Minibinder substitutions against a Clostridium GNAT family acetyltransferase

The target is a GNAT family acetyltransferase from Clostridium.

Target sequence: MRNIEITNGCSEDAPSIAALIYETEEYPEHEWGPYPKEKIIKKLEQLVQVKGNRYSYDRTKVIKIDNKVVGVLLTLRGNEIRKLTYNTYFKFIDFDRSFKNVICNVRNILSYIFFKECNINEYYIANLAVDKEYREFGIGKTLLEEAEDLAKEKGYNKISLLAKDRGIVRYYKKFKYNLENMNHLKMVKFI

Starting binder sequence: MSERDLESGAPSEEALEVLARALEVLEREIRREFGDSEEADEYVEEAREFFRVQREIVARLLAEQ

Computed backbone of the complex, before any changes:
Amino acid sequence: MRNIEITNGCSEDAPSIAALIYETEEYPEHEWGPYPKEKIIKKLEQLVQVKGNRYSYDRTKVIKIDNKVVGVLLTLRGNEIRKLTYNTYFKFIDFDRSFKNVICNVRNILSYIFFKECNINEYYIANLAVDKEYREFGIGKTLLEEAEDLAKEKGYNKISLLAKDRGIVRYYKKFKYNLENMNHLKMVKFI
Amino acid sequence: MSERDLESGAPSEEALEVLARALEVLEREIRREFGDSEEADEYVEEAREFFRVQREIVARLLAEQ
């Protein structure tokens, strides 16, 4: 019998968390800058290792099978997500002062000011990722149930996410999520 | 301006503070990259004007809330 456990993410999980989070973005170069995959993952790892940003390890749950991180859940409170996101872009600047990186993150800040990712009364699933070789183990369902339990524990009756494509929309519909608007494939569930 | 801006909801009240901080960072890095040159002066002026327009847009949207 495999040893399957769900735990809070820790800073030592950052390489695995970053690699899994990378796979959740349809347009990673748009979101995290025009860098090769390996450099983007290293930038995400730096953010995961420290508190106070939207990718911080202490906002994650991980699933391990035989001590390997095979799933990650990152959730944010709707009333915190904007401040955490701005902090993230400024931390990217702190970690890399190259002019190219500064310009990219200033542009991302400007874009985010006008973007409504979720409502303040929503518990937000920012990232839910499962290692592709472990997708037949019900890990995605387990992480989704954990997100809903966390939302209830924290007093939320509404959980939301942005699906990266139509396949992901169909996945969440199986769990009774409903498409709220088409602009960013926003899905919601009352819990 | 990205496609994300065209899909906007209302900005939040911290947006003006974030704009000010982002401009301060951009001005500092322009000066670091290009020195006290006439080219740097032009880039700083362009950045200030662009951010002034963004600040006016944000202020209008906040007032409409």

All structures and binding outcomes described here are computed predictions, not experimental measurements.

Design 1. The starting binder receives L6F and I57R. Its Leu6 lies in a loop with no lasting target contact, and Ile57, on helix 2, rests against target Phe114. When the two substitutions are introduced, predicted binding improves, and both are kept. Phe6 finds no steady partner, while Arg57 still meets target Phe114. Arginine may suit this spot because it can lie against an aromatic ring with its charge exposed to water, but neither substitution is tested alone.

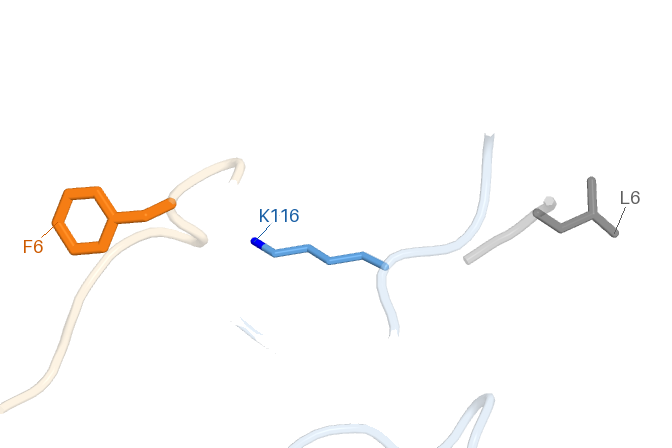
L6F near target Lys116, with the old binder laid onto the new pose, the old side chain in gray, the new one in orange and target residues in blue. Each close-up shows one of several predicted models, with close polar atoms joined by dashes; the description keeps to bonds found in a majority of the models.

Design 2. Q54V replaces a helix 2 glutamine that only grazes target Leu110 and Phe114. Following this substitution, the binder is predicted to bind more weakly than the best design so far, so Gln54 stays. Val54 does pack against target Phe114. That contact may not make up for placing a beta-branched residue in a helix, or for losing a polar side chain at the edge of the interface.

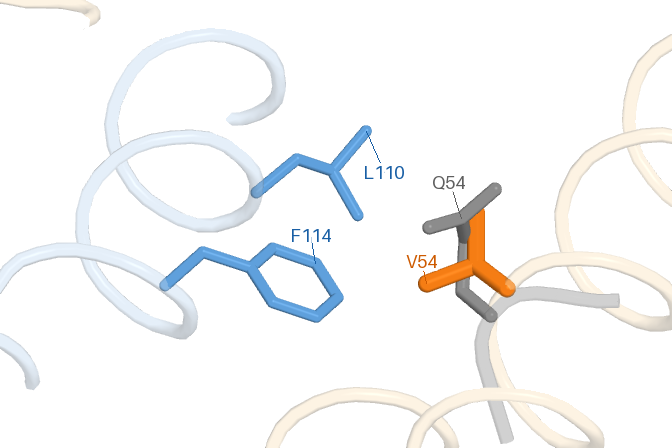
Q54V with target Leu110 and Phe114.

Design 3. E14M and A15T change neighbors on helix 1, where Glu14 lies against target Tyr86 and Ala15 brushes target Ile113. In the prediction, this mutant looks like a large step backward, and it is dropped. Met14 reaches target Arg82, Lys83 and Tyr86, and Thr15 sits more firmly on Ile113. Despite the added contact, removing a negative charge beside two basic target residues may be costly, and threonine may also strain the helix.

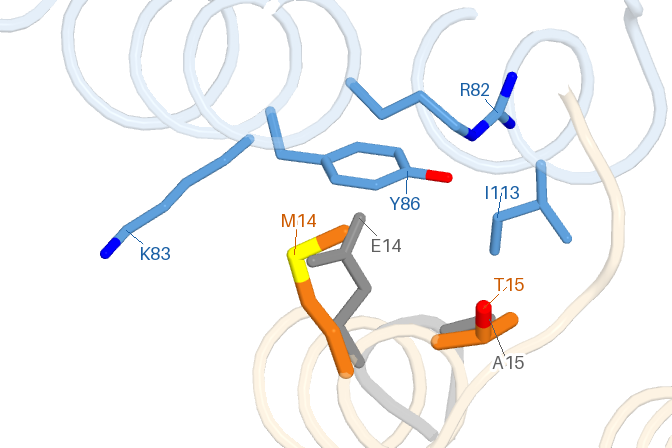
E14M and A15T with target Arg82, Lys83, Tyr86 and Ile113.

Design 4. S8F changes a loop serine with no stable target contact, and E14M again replaces the glutamate on target Tyr86. When these enter the best design so far, predicted binding declines sharply, and neither is kept. Phe8 skims target Phe114, and Met14 contacts target Lys83 and Tyr86. E14M is common to this loss and the previous one, which makes it the likelier cause without proving it.

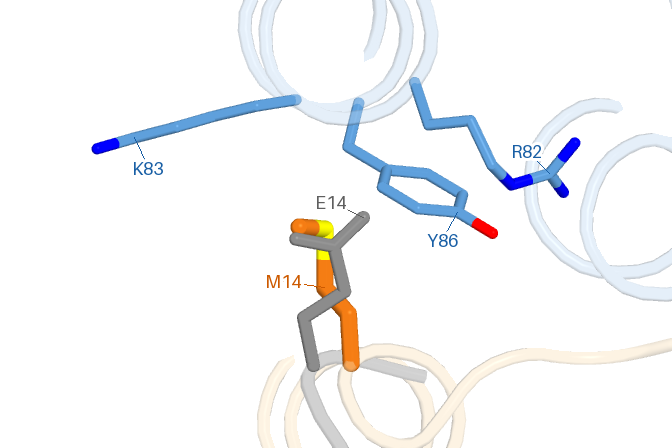
E14M with target Arg82, Lys83 and Tyr86.

Design 5. R32E reverses the charge of a helix 1 arginine that hydrogen bonds to the backbone of target Arg97. Following the change, the binder is expected to bind more weakly, so Arg32 stays. Glu32 holds no steady contact with the target. Arginine can donate a hydrogen bond to a backbone carbonyl and glutamate cannot, which probably explains the loss. No salt bridge to target Arg97 forms in compensation.

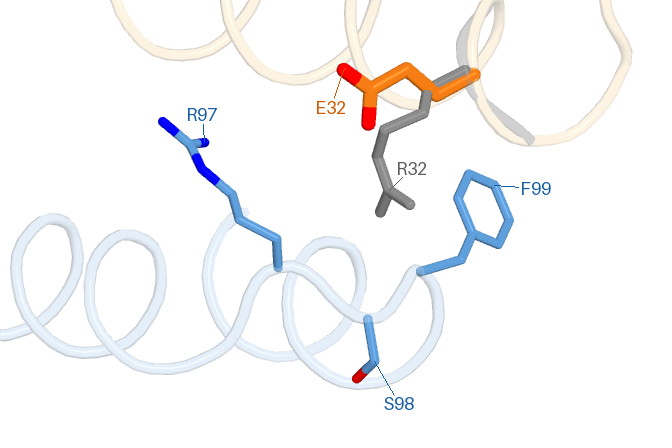
R32E with target Arg97, Ser98 and Phe99.

Design 6. S8F and E14F put aromatic rings in place of the binder's unengaged Ser8 and of Glu14, which leans on target Tyr86. As modelled, the mutant looks like a major setback and is discarded. Phe8 touches target Phe114 only lightly, while Phe14 packs against target Lys83 and Tyr86. A ring seems to stand in for glutamate no better than methionine does, although S8F could share the blame.

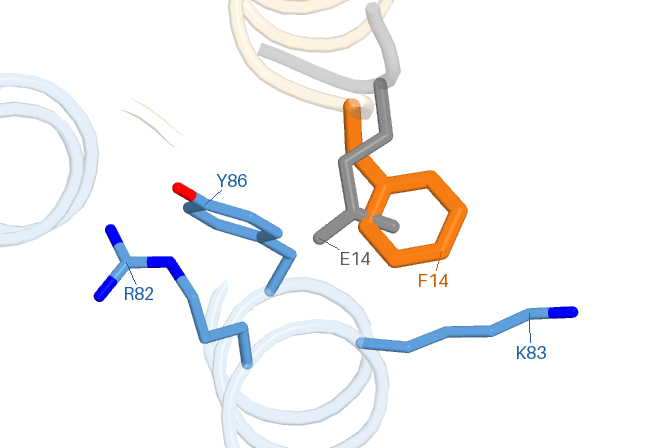
E14F with target Arg82, Lys83 and Tyr86.

Design 7. S8L alone replaces the loop serine, which has no regular partner on the target. When it is introduced into the best design so far, predicted binding holds steady, and Ser8 is retained. Leu8 makes only glancing contact with target Lys116. The position appears to tolerate a larger hydrophobic side chain without burying enough of it to benefit.

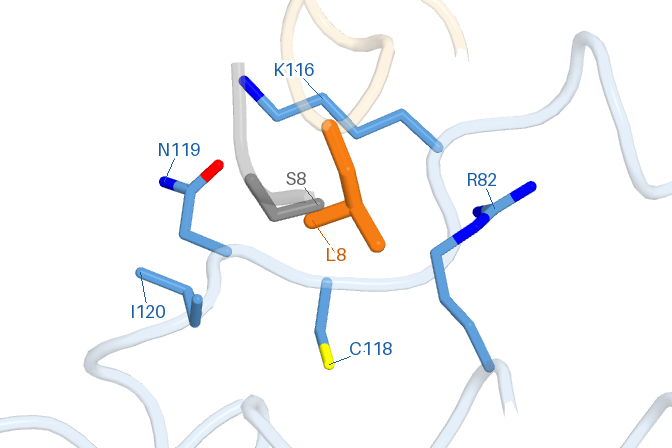
S8L with target Arg82, Lys116, Cys118, Asn119 and Ile120.

Design 8. E3D shortens a loop residue with no persistent target contact, and R32Y replaces the arginine bonded to the backbone of target Arg97. Following these substitutions, computed binding is much weaker, and both are dropped. Neither Asp3 nor Tyr32 engages the target steadily. The binder also shifts position, and its Ala22 loses contact with target Ile109. Losing the hydrogen bond probably contributes, as in design 5, but the shift cannot be assigned to either substitution.

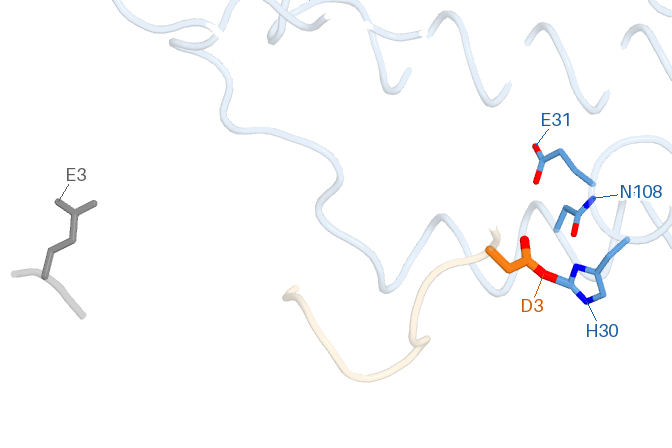
E3D with target His30, Glu31 and Asn108, the old binder laid onto the new pose.

Design 9. E14A, made alone, trims the helix 1 glutamate that lies against target Tyr86. The mutant looks like a large step backward in predicted binding, so Glu14 stays. Ala14 keeps no stable contact with the target, and this time the loss belongs to position 14 alone. Since methionine and phenylalanine keep the packing yet also appear in much poorer designs, glutamate's charge may matter near target Arg82 and Lys83, even though no salt bridge is modelled.

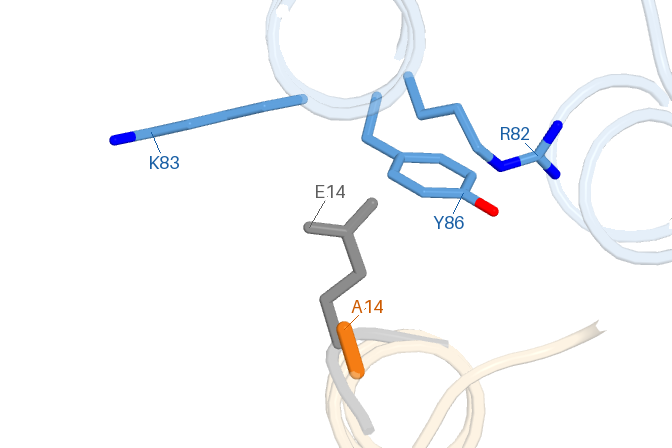
E14A with target Arg82, Lys83 and Tyr86.

Design 10. E14W and V18T alter helix 1, where Glu14 contacts target Tyr86 and Val18 sits against target Tyr86 and Phe90. When the pair is introduced, predicted binding falls steeply, and neither is carried forward. Trp14 packs against target Lys83 instead of Tyr86. Thr18 keeps both of valine's aromatic partners but brings a hydroxyl to a hydrophobic patch. The loss of Glu14 could be enough to explain the result, so the cost of V18T is unknown.

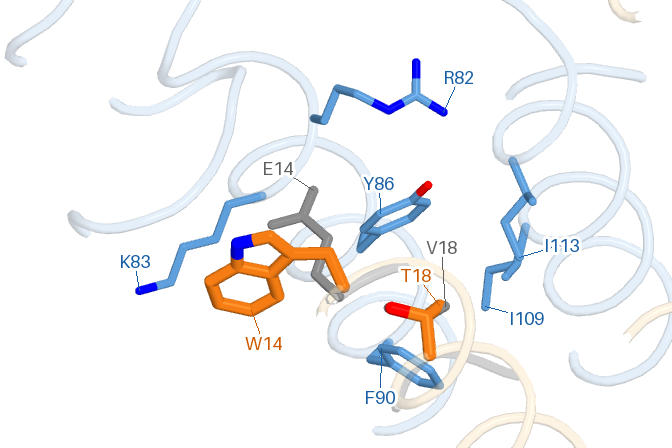
V18T and E14W with target residues including Lys83, Tyr86 and Phe90.

Design 11. F6L restores the binder's original leucine, and S37T changes the loop between its helices. Neither Phe6 nor Ser37 has a steady target contact. Following both substitutions, the binder is predicted to bind about as strongly as before, and neither is adopted. Leu6 just brushes target Asn119, and Thr37 remains unengaged. This hints that I57R matters more than L6F in design 1, though S37T clouds the comparison.

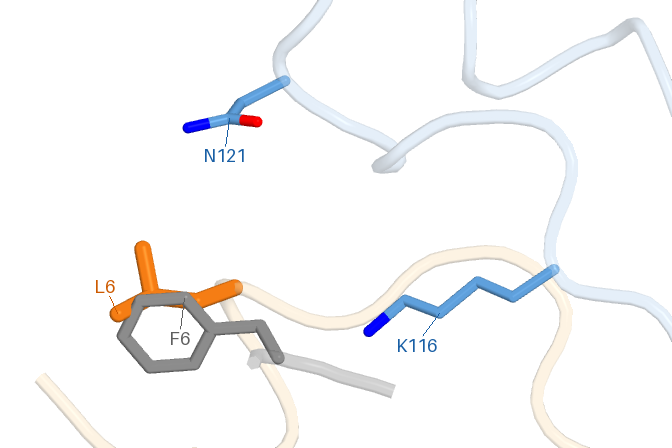
F6L with target Lys116 and Asn121.

Design 12. A22M enlarges a helix 1 alanine tucked against target Phe90 and Ile109. In the model, this mutant looks far worse than the best design so far, and Ala22 stays. Met22 touches target Phe90, Val106, Ile109 and Leu110, but binder Phe51 loses its contact with Leu110. The likely reason is crowding: alanine already fits the space, and a longer side chain competes with packing from helix 2.

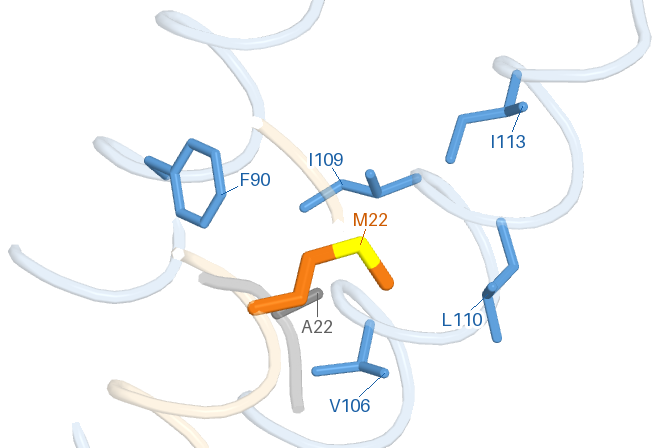
A22M with target Phe90, Val106, Ile109, Leu110 and Ile113.

Design 13. S2L and S37T replace two loop serines, neither in lasting contact with the target. When they are introduced into the best design so far, predicted binding improves, and both are kept alongside L6F and I57R. Leu2 and Thr37 make no steady target contacts either, so the contacts do not explain the gain. S37T also appears in the neutral design 11, but neither substitution is tested by itself.

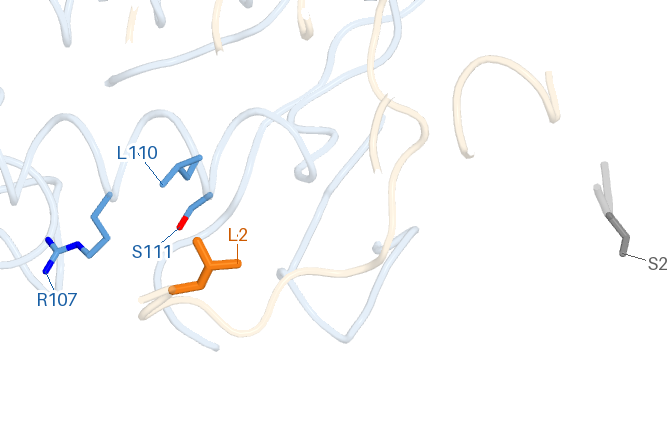
S2L with target Arg107, Leu110 and Ser111, the old binder laid onto the new pose.

Design 14. E29A removes a helix 1 glutamate that forms a salt bridge with target Arg97 and rests on target Val102. Following this substitution, the binder is predicted to bind more strongly, and Ala29 is kept. It still contacts Val102, but the salt bridge is gone, as is the packing of binder Val25 on target Phe90 and binder Ile30 on target Phe99. Binder Arg28 also no longer sits close to the like charge of target Arg97. Reduced repulsion, alanine's preference for helices and a nonpolar neighbor for Val102 may together outweigh the lost contacts.

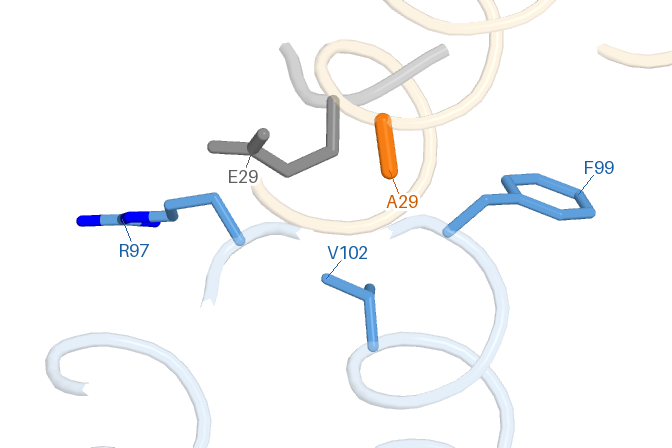
E29A with target Arg97, Phe99 and Val102.

Design 15. R28E reverses the charge of Arg28 on helix 1, which now has no stable target contact. For predicted binding, the mutant looks like a wash, and Arg28 stays. Glu28 does form a salt bridge with target Arg97. An exposed ion pair often gains little over the same charges surrounded by water, which may be the case here.

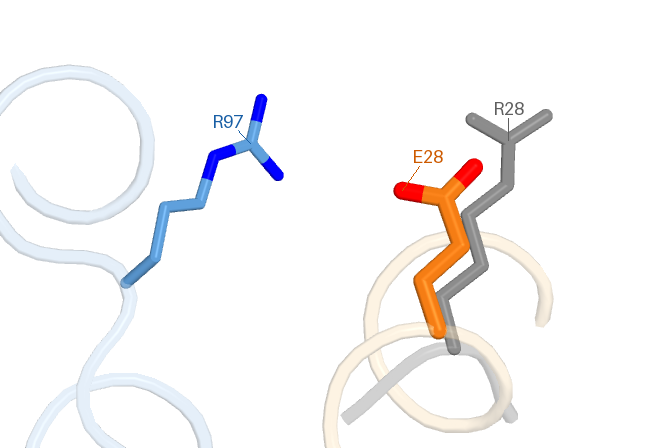
R28E with target Arg97.

Design 16. M1L and R4V change two residues of the binder's N-terminal loop that have no consistent target partner. When they are introduced, computed binding holds about level, and neither is kept. Leu1 grazes target Phe99, and Val4 packs against target Arg107, Leu110 and Ser111. Binder Phe6 now meets target Leu110, while binder Glu7 contacts target Phe114 and hydrogen bonds to target His184. The cost of ordering a flexible tail may cancel what these contacts offer.

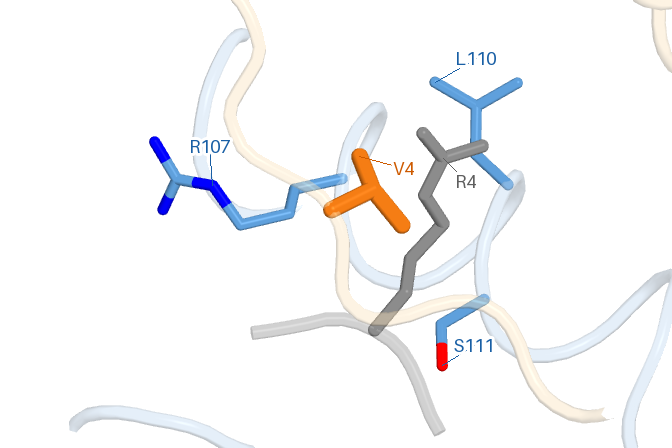
R4V with target Arg107, Leu110 and Ser111.

The best design overall is design 14, which carries S2L, L6F, E29A, S37T and I57R. Its predicted binding is far better than that of the starting binder, and its interface is modelled with confidence.

Final binder sequence: MLERDFESGAPSEEALEVLARALEVLERAIRREFGDTEEADEYVEEAREFFRVQRERVARLLAEQ

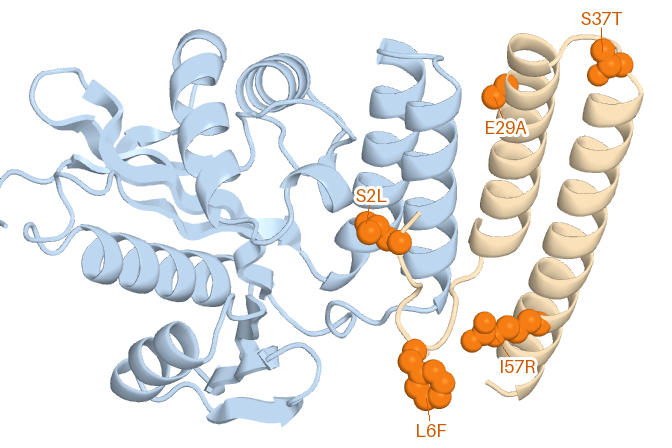
The whole final complex, with the target in pale blue, the binder in pale orange and the side chains that differ from the start as orange spheres.

The predictions favor a binder whose two helices cover the target's hydrophobic helical surface with closely fitting side chains. On helix 1, Val18, Arg21 and Ala22 gather around target Phe90, while Leu19, Val25 and Leu26 meet target Ile113, Ile93 and Val106, respectively. Binder Glu33 and Phe34 lie against target Phe99. On helix 2, Phe50 and Phe51 cover target Leu110, and binder Arg57, Val58 and Leu61 surround target Phe114, whose backbone hydrogen bonds to that of binder Gly9. Most of these positions are never varied, so their roles rest on the modelled structure alone.

Among the positions tested singly, the predictions favor glutamate at binder position 14, beside target Tyr86 and its basic neighbors, and arginine at 32 for the hydrogen bond to the backbone of target Arg97. They prefer a small alanine at 22 and 29, and glutamine over valine at 54. They argue against replacing Glu14 with a hydrophobic residue, giving up the Arg32 bond or adding bulk at 22. Extra contacts alone are a poor guide, since neither a new salt bridge at 28 nor more packing from the N-terminal loop improves predicted binding.